The target is the flagellar basal-body rod protein FlgC from Planctomycetota, or possibly one domain of it: MFGSLDISTSALVANRTRLDAISANLANAEVPVDPRSTEIPFSEKVVFFAPGDPASGNPFGVHISEIRPRNDFRLQYDPKHPFADANGNVRYPNIDPVVQQANAMLATRSYDANLAAVEATKSMLDASLRIIA

The starting design is a 94-residue minibinder: GASPEEVLEKFQQVEAKNMVKLDEKHNKAIEEYREKRRKIEEKAAKKKKGKGGDKKEAKKELKKAEKEYAKKITKIYEEFAEEMQKDNAKILAQ

This is the structural model for those sequences.
Amino acid sequence: MFGSLDISTSALVANRTRLDAISANLANAEVPVDPRSTEIPFSEKVVFFAPGDPASGNPFGVHISEIRPRNDFRLQYDPKHPFADANGNVRYPNIDPVVQQANAMLATRSYDANLAAVEATKSMLDASLRIIA
Amino acid sequence: GASPEEVLEKFQQVEAKNMVKLDEKHNKAIEEYREKRRKIEEKAAKKKKGKGGDKKEAKKELKKAEKEYAKKITKIYEEFAEEMQKDNAKILAQ
Repeated sequence: MFGSLDISTSALVANRTRLDAISANLANAEVPVDPRSTEIPFSEKVVFFAPGDPASGNPFGVHISEIRPRNDFRLQYDPKHPFADANGNVRYPNIDPVVQQANAMLATRSYDANLAAVEATKSMLDASLRIIA
Repeated sequence: GASPEEVLEKFQQVEAKNMVKLDEKHNKAIEEYREKRRKIEEKAAKKKKGKGGDKKEAKKELKKAEKEYAKKITKIYEEFAEEMQKDNAKILAQ
């Protein structure tokens, strides 16, 4: 990594990935499952963090340890829909768009707060290195 | 006094700890909300043979659960921000 003083890049990447997962969940909340498809249907993405950066061997920082699908689906009565089953129900990922929108807004605030902390830390570290050098 | 390398390590340790905590609390809050939603939906299903008022009451309860979830998420992130500021200030005071 050029500029070894980029201390919070792993945290920003991890938080950005969480925001991307929330956005994907929101975008797919109203996409019905095609019962004739052999492809695995979209389900809610759940992001898990772990400490460290295994790619660099750095024990500090944070990374995404897993992005796991949550296989939970809801039924909606819509008998005229092409994907309706014999009971007139269409399957959707069980994703609450109102909750995902709230999570996206709060995650954006967290990302912005972390970015501000990164910039402050970089400025202080730059000043400390100039004093020592 | 701490060396610049020691200060950097302390900032990275604080960040990793707080981010892992945030992730754990966030995922726990999601699971708690899902459990509460499931219970509300089960209660409504048991009363589906009753009246349309059961559907209206279930919708009201779900909306309340959504608001409580949003407040909990807000509090979790506010605590994260406070702890980051506190921990960073503690490091800077050294």

The site spans the target's helical stretch from V98 to I132, the helix bearing I7 and R18, and the strands and loops around F49 and F60. The binder faces it with two helices, though the starting design cannot be placed on the target with any confidence. Every structure and outcome here is a computer prediction, not a laboratory measurement. Each step edits the binder and is compared with the baseline, the best design up to that point.

Would you estimate that Y77F improves, impairs or maintains binding?

Prediction: It likely improves it greatly. The binder now settles into a definite position, with F77, on its second helix, against the target's L106 and R109. The edit removes only a hydroxyl, which suggests that this spot suits an aromatic ring but not a polar tip that is costly to bury. Y77F enters the baseline.

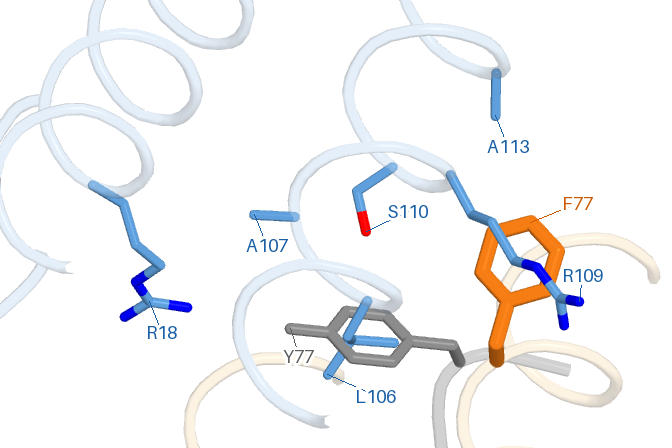
Y77F near the target's L106, R109, S110 and A113, with the old side chain in gray, the new one in orange and target residues in blue. Only one of the repeated predictions is pictured each time, with dashes for its possible hydrogen bonds; the text goes by what most predictions agree on, which may be fewer bonds.

Hypothetically, would D23E make this binder worse or better at binding the target?

Prediction: Worse. On the first helix, D23 forms a salt bridge with the target's R18 and rests against F49. Glutamate touches the target's F48 and F49 and hydrogen-bonds to the F49 backbone, but gives up the bridge. In this pose, the longer side chain seems to carry its charge out of position. D23 stays.

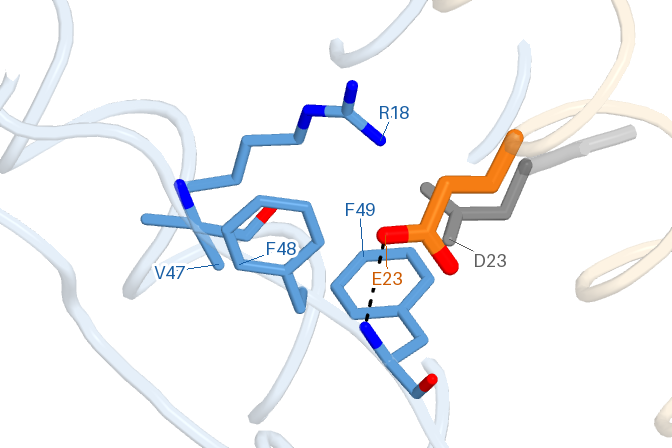
D23E with the target's R18, V47, F48 and F49.

Does V7A leave binding intact?

Prediction: No, it impairs binding. V7, early in the first helix, has no consistent partner on the target, whereas alanine meets the target's M124. The binder's Q12 and F80 also gain contacts, with the target's S8 and A113 respectively. These gains do not explain the decline, and valine is kept.

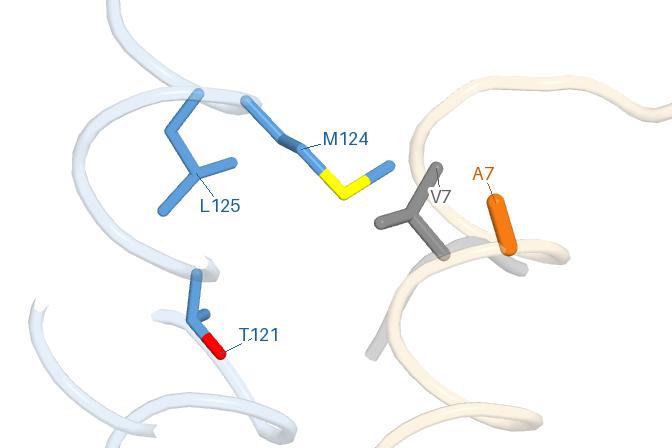
V7A beside the target's T121, M124 and L125.

What's the binding verdict on I73Q?

Prediction: Unfavorable, with weaker binding. I73, on the second helix, sits against the target's A102 and L106. Glutamine only grazes them, and the binder's Y69 loses touch with the target's V99. A polar amide is probably a poor substitute for a branched hydrocarbon on this nonpolar patch, so I73 remains.

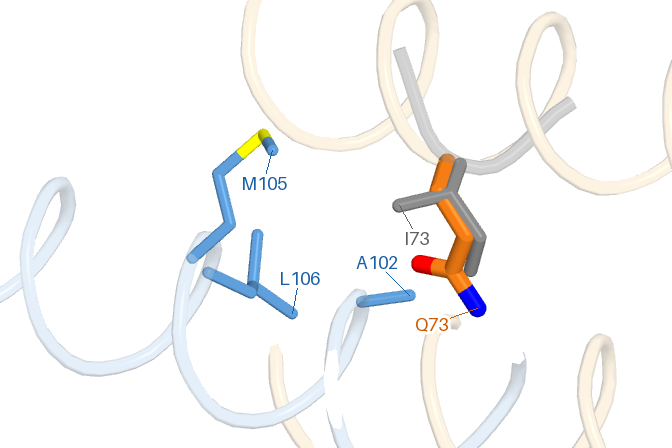
I73Q facing the target's A102, M105 and L106.

If we make Q13I + E66M + Y69V, do we lose affinity?

Prediction: Yes, affinity falls. Position 13 still touches the target's F60, and position 66 its V98. But Y69, on the second helix, covers the target's V98, V99 and A102, and the smaller valine holds none of them. The binder's F77 also slips off the target's L106, among other gains and losses. The missing ring is a plausible cause, though the edits cannot be judged separately. None is kept.

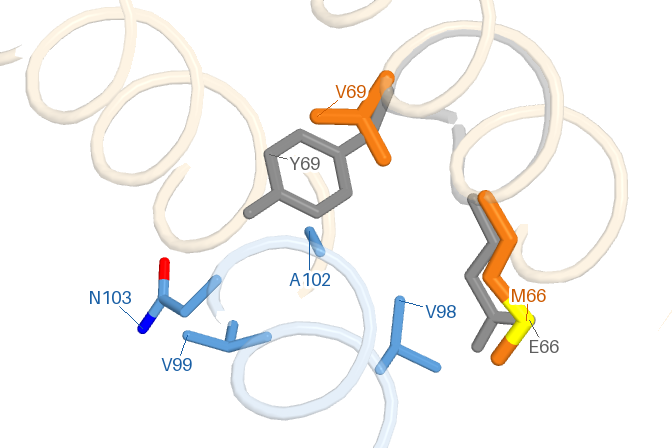
Y69V and E66M with the target's V98, V99, A102 and N103.

Does M19A + Y33L + Y69F, by your estimate, improve, impair or maintain binding?

Prediction: It likely impairs it. M19, on the first helix, leans on the target's F49, which alanine hardly reaches. Y33L gives up a hydrogen bond to the target's D96 and loosens the contact with V99, while F69 retains only the target's A102. The interface thins at each position, so the blame cannot be assigned to one edit. The baseline stands.

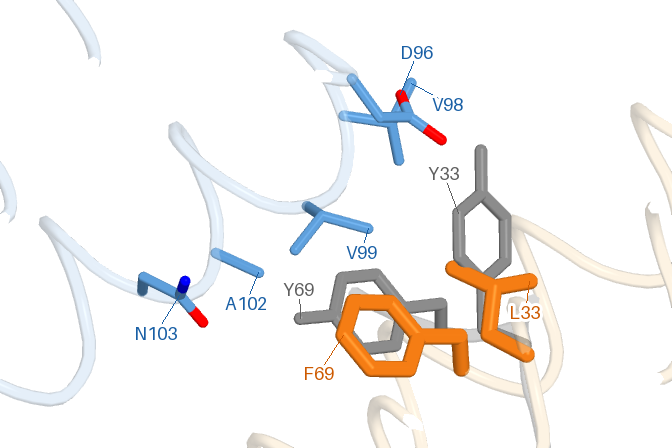
Y69F and Y33L near the target's D96, V98, V99, A102 and N103.

Would the binder hold the target better or worse with T74D?

Prediction: Better. T74, on the second helix, merely brushes the target's M105, whereas aspartate forms a salt bridge with the target's R109. That arginine already lies against the binder's F77, so a ring plausibly supports its stem while the acid pairs with its charged tip. Farther away, the binder's L8 picks up the target's F2. T74D joins the baseline.

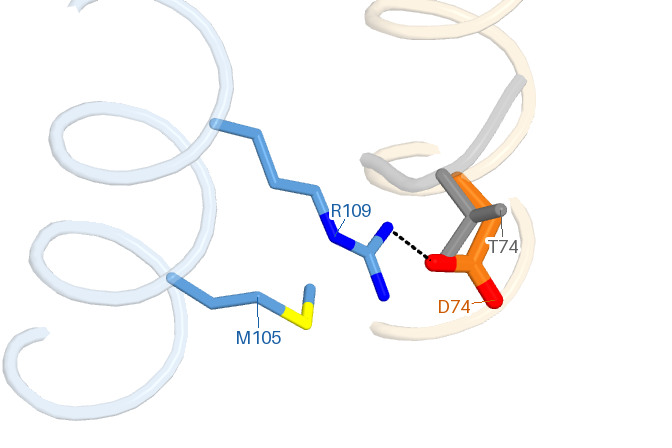
T74D with the target's M105 and R109.

Does binding survive Q12Y + E15L + Y33L?

Prediction: Yes, and it improves. All these edits lie on the first helix. Q12 touches the target's F60, while tyrosine spreads across its S4, I7, S8, V118 and T121. E15 skims the target's A11 and N114, while leucine nestles against A117 and V118. L33 keeps the target's V99 but lacks tyrosine's hydrogen bond to D96.

The pose shifts too: the binder's P4, M19 and V20 gain contacts, and its V7, L8 and E9 lose some. Better coverage of a largely nonpolar surface may explain the gain, but no edit earns the credit alone. All three are carried forward, including Y33L, which earlier belonged to a losing combination.

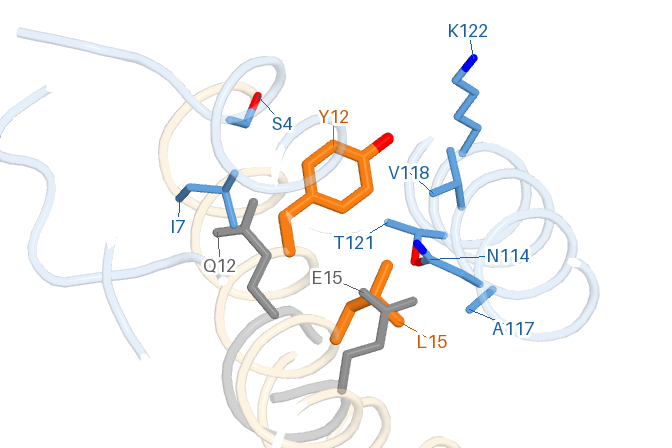
Q12Y and E15L among the target's S4, I7, N114, A117, V118, T121 and K122.

What's the verdict on binding for Q85L?

Prediction: Indifferent, with no real change. Q85, late in the second helix, has no lasting contact with the target, and leucine only just reaches the target's M124. The binder's F80 adds a contact with the target's A117. Position 85 seems too peripheral for a greasy side chain to pay off, and Q85 stays.

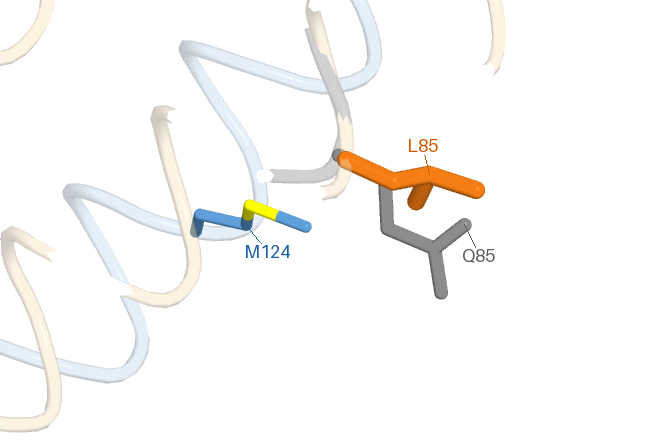
Q85L near the target's M124.

If we make F77W, does it cost affinity?

Prediction: Yes, affinity falls sharply. The binder's F77 by now lies against the target's L106, R109, S110 and A113. Tryptophan loses L106, and the binder's L22 and F80 lose the target's S110 and A113 respectively, despite gains for V20 and R37. The larger ring probably fits poorly and disturbs its neighbors. Phenylalanine stays.

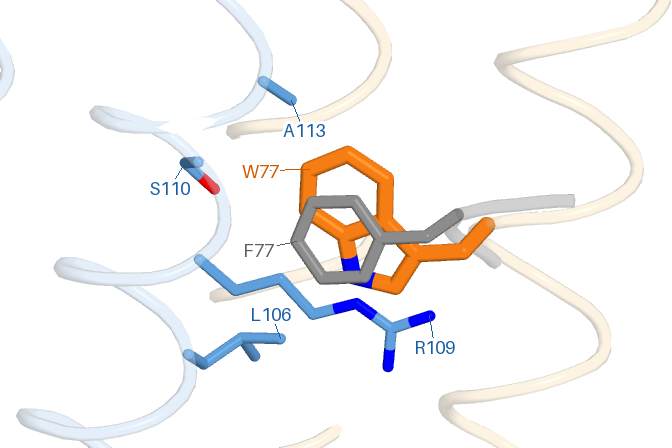
F77W against the target's L106, R109, S110 and A113.

Do you expect R34M + D74E + F77Y to improve, impair or maintain binding?

Prediction: It likely impairs it severely. The binder no longer has a reliable placement, so its new contacts cannot be read. In the baseline, R34 on the first helix forms a salt bridge with the target's E44, D74 pairs with the target's R109, and F77 sits beside it. Restoring tyrosine is a natural suspect, given the first step, but removing one charge and repositioning another could also contribute. The edits are dropped.

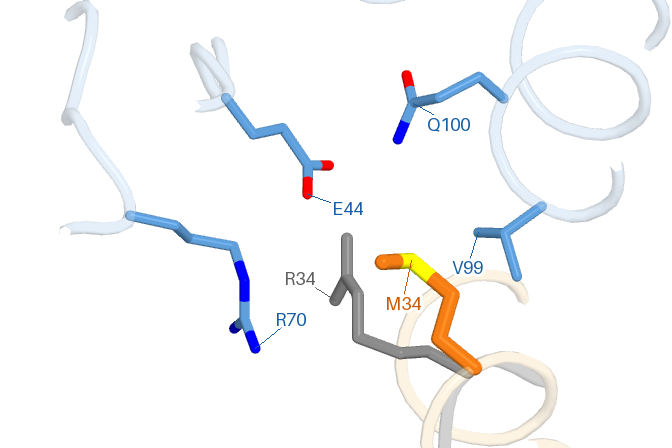
R34M, with the variant laid onto the earlier design's pose, near the target's E44, R70, V99 and Q100.

Hypothetically, is this binder better or worse at binding with H26F?

Prediction: Much worse. H26, midway along the first helix, touches the target's R18, L106 and A107 and hydrogen-bonds to R18 and N103. Phenylalanine keeps the same nonpolar contacts but cannot make those bonds, and the binder's M19 loses the target's A11. Histidine's ring nitrogens appear to satisfy polar groups that a plain ring leaves unpaired. H26 is retained.

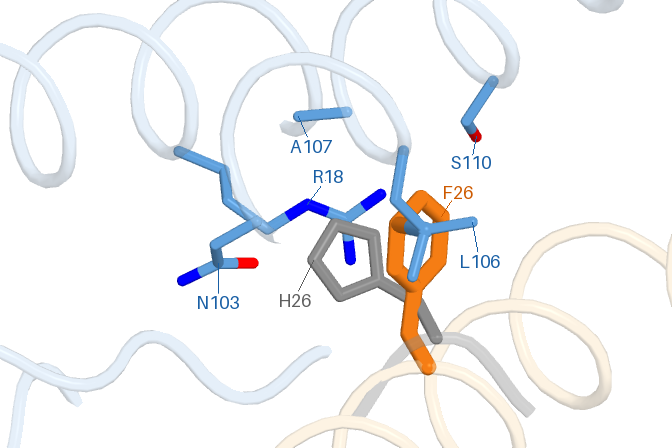
H26F among the target's R18, N103, L106, A107 and S110.

Does A16T leave binding intact?

Prediction: Yes, and it improves it. A16, on the first helix, touches the target's loop at G61. Threonine reaches the target's P51 and F60 and hydrogen-bonds to the G61 backbone. With both a methyl and a hydroxyl, it seems well matched to a surface that mixes rings with exposed backbone. Nearby contacts rearrange, with the binder's E9 gaining the target's F60 and F11 gaining M124, while P4 loses L129. A16T becomes part of the baseline.

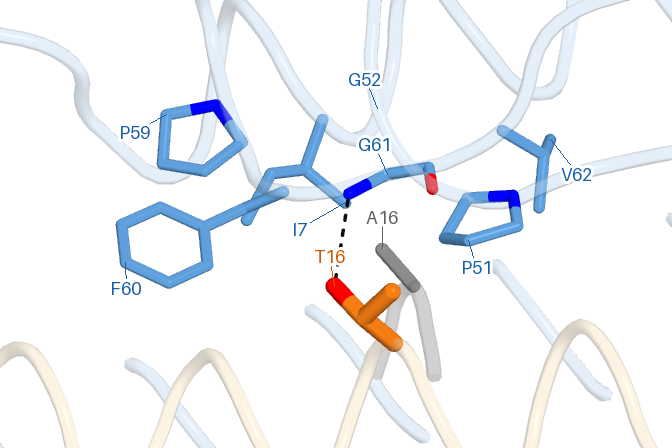
A16T beside the target's I7, P51, F60, G61 and V62.

What's the binding verdict on L8E?

Prediction: Indifferent, with about the same binding. L8, near the start of the first helix, touches the target's M1 and L125, and glutamate keeps only L125. The position may be exposed enough for the charge to stay in water while the stem makes contact. L8 remains.

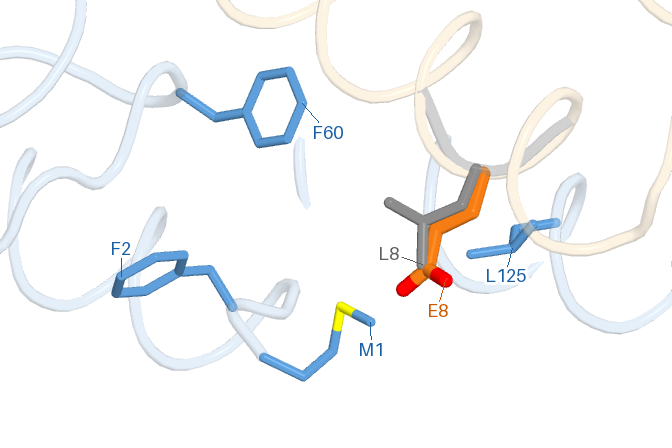
L8E with the target's M1, F2, F60 and L125.

If we make F11M, do we lose affinity?

Prediction: No, affinity is kept. On the first helix, both side chains meet the target's T121, M124 and L125, and the binder's P4 and V20 add contacts. This patch apparently needs nonpolar bulk, whether aromatic or not. With no clear gain, F11 stays.

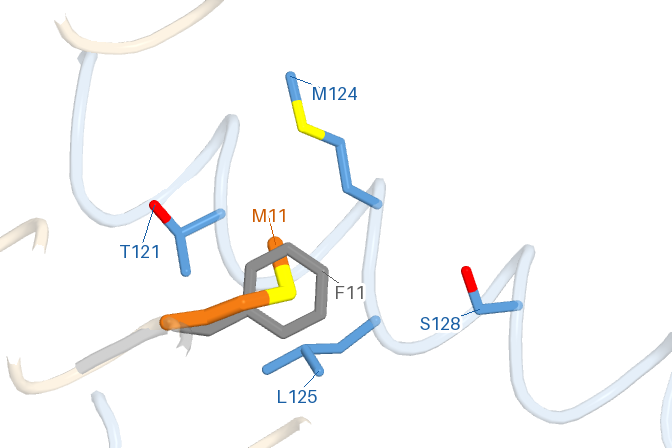
F11M against the target's T121, M124, L125 and S128.

Would you estimate that D23V + H26F + E66F improves, impairs or maintains binding?

Prediction: It likely impairs it greatly. The modelled complex becomes too uncertain to interpret. In the baseline, D23 pairs with the target's R18 and bonds to the F49 backbone, H26 bonds to the target's N103 and S110, and E66 scarcely meets its V98. The replacements can make none of those polar links. H26F is already damaging alone, so the cost of the other edits is unknown. The baseline is unchanged.

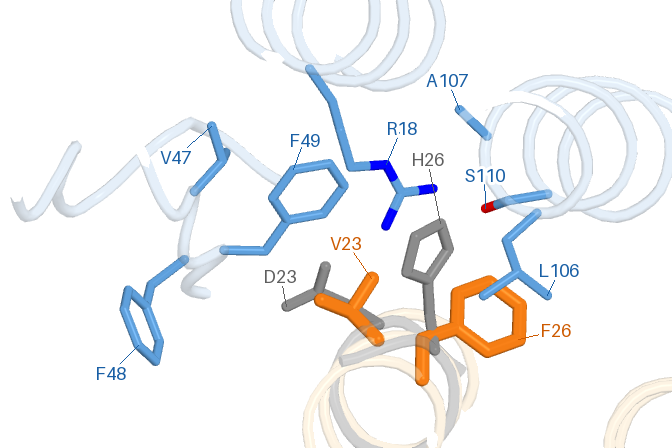
H26F and D23V near the target's R18, V47, F48, F49, L106, A107 and S110.

Would D23E, made on the present baseline, leave binding better or worse?

Prediction: Neither better nor worse. This time glutamate keeps the salt bridge with the target's R18 and the contact with F49, trading the backbone hydrogen bond for one to the target's N114. Together with the earlier D23E step, this suggests that the bridge is what matters, and that the surrounding pose decides whether the longer acid can make it. D23 stays.

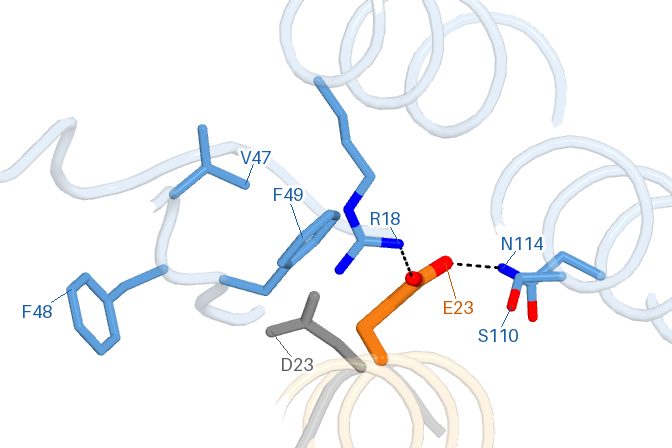
D23E with the target's R18, F48, F49, S110 and N114.

The best design overall carries Q12Y + E15L + A16T + Y33L + T74D + Y77F. It has a confidently modelled interface and is predicted to bind far better than the start: GASPEEVLEKFYQVLTKNMVKLDEKHNKAIEELREKRRKIEEKAAKKKKGKGGDKKEAKKELKKAEKEYAKKIDKIFEEFAEEMQKDNAKILAQ

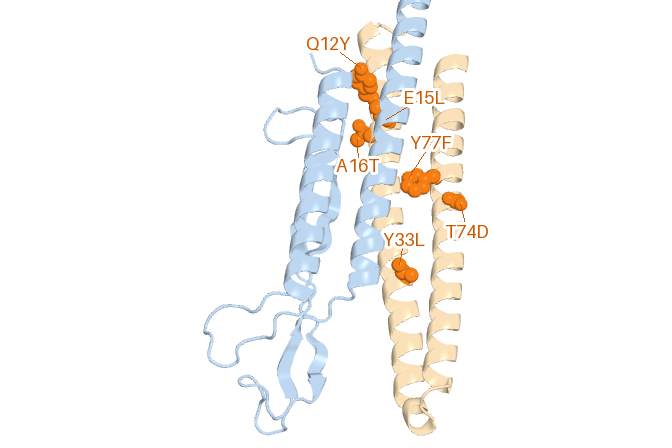
The whole final complex, with the target in pale blue, the binder in pale orange and the side chains that differ from the start as orange spheres.

What does this target want from a binder? Along its long helical stretch, the predictions favor closely fitted nonpolar side chains: phenylalanine at binder position 77 against the target's L106 to A113, isoleucine at 73 beside L106, and phenylalanine or methionine at 11 against T121, M124 and L125. The binder's Y12 and L15 cover the region around the target's I7 and T121, although their benefit is seen only together with L33.

The predictions also favor well-placed polar groups: an acid at binder position 23 that reaches the target's R18, histidine at 26 for N103 and its polar neighbors, threonine at 16 for the G61 backbone, and aspartate at 74 for R109. They argue against tyrosine or tryptophan at 77, glutamine at 73, phenylalanine at 26 and, for unclear reasons, alanine at 7. Shrinking the binder's M19 or Y69 looks risky, though it is tried only in combinations, while positions 8 and 85 tolerate the changes made without any predicted gain.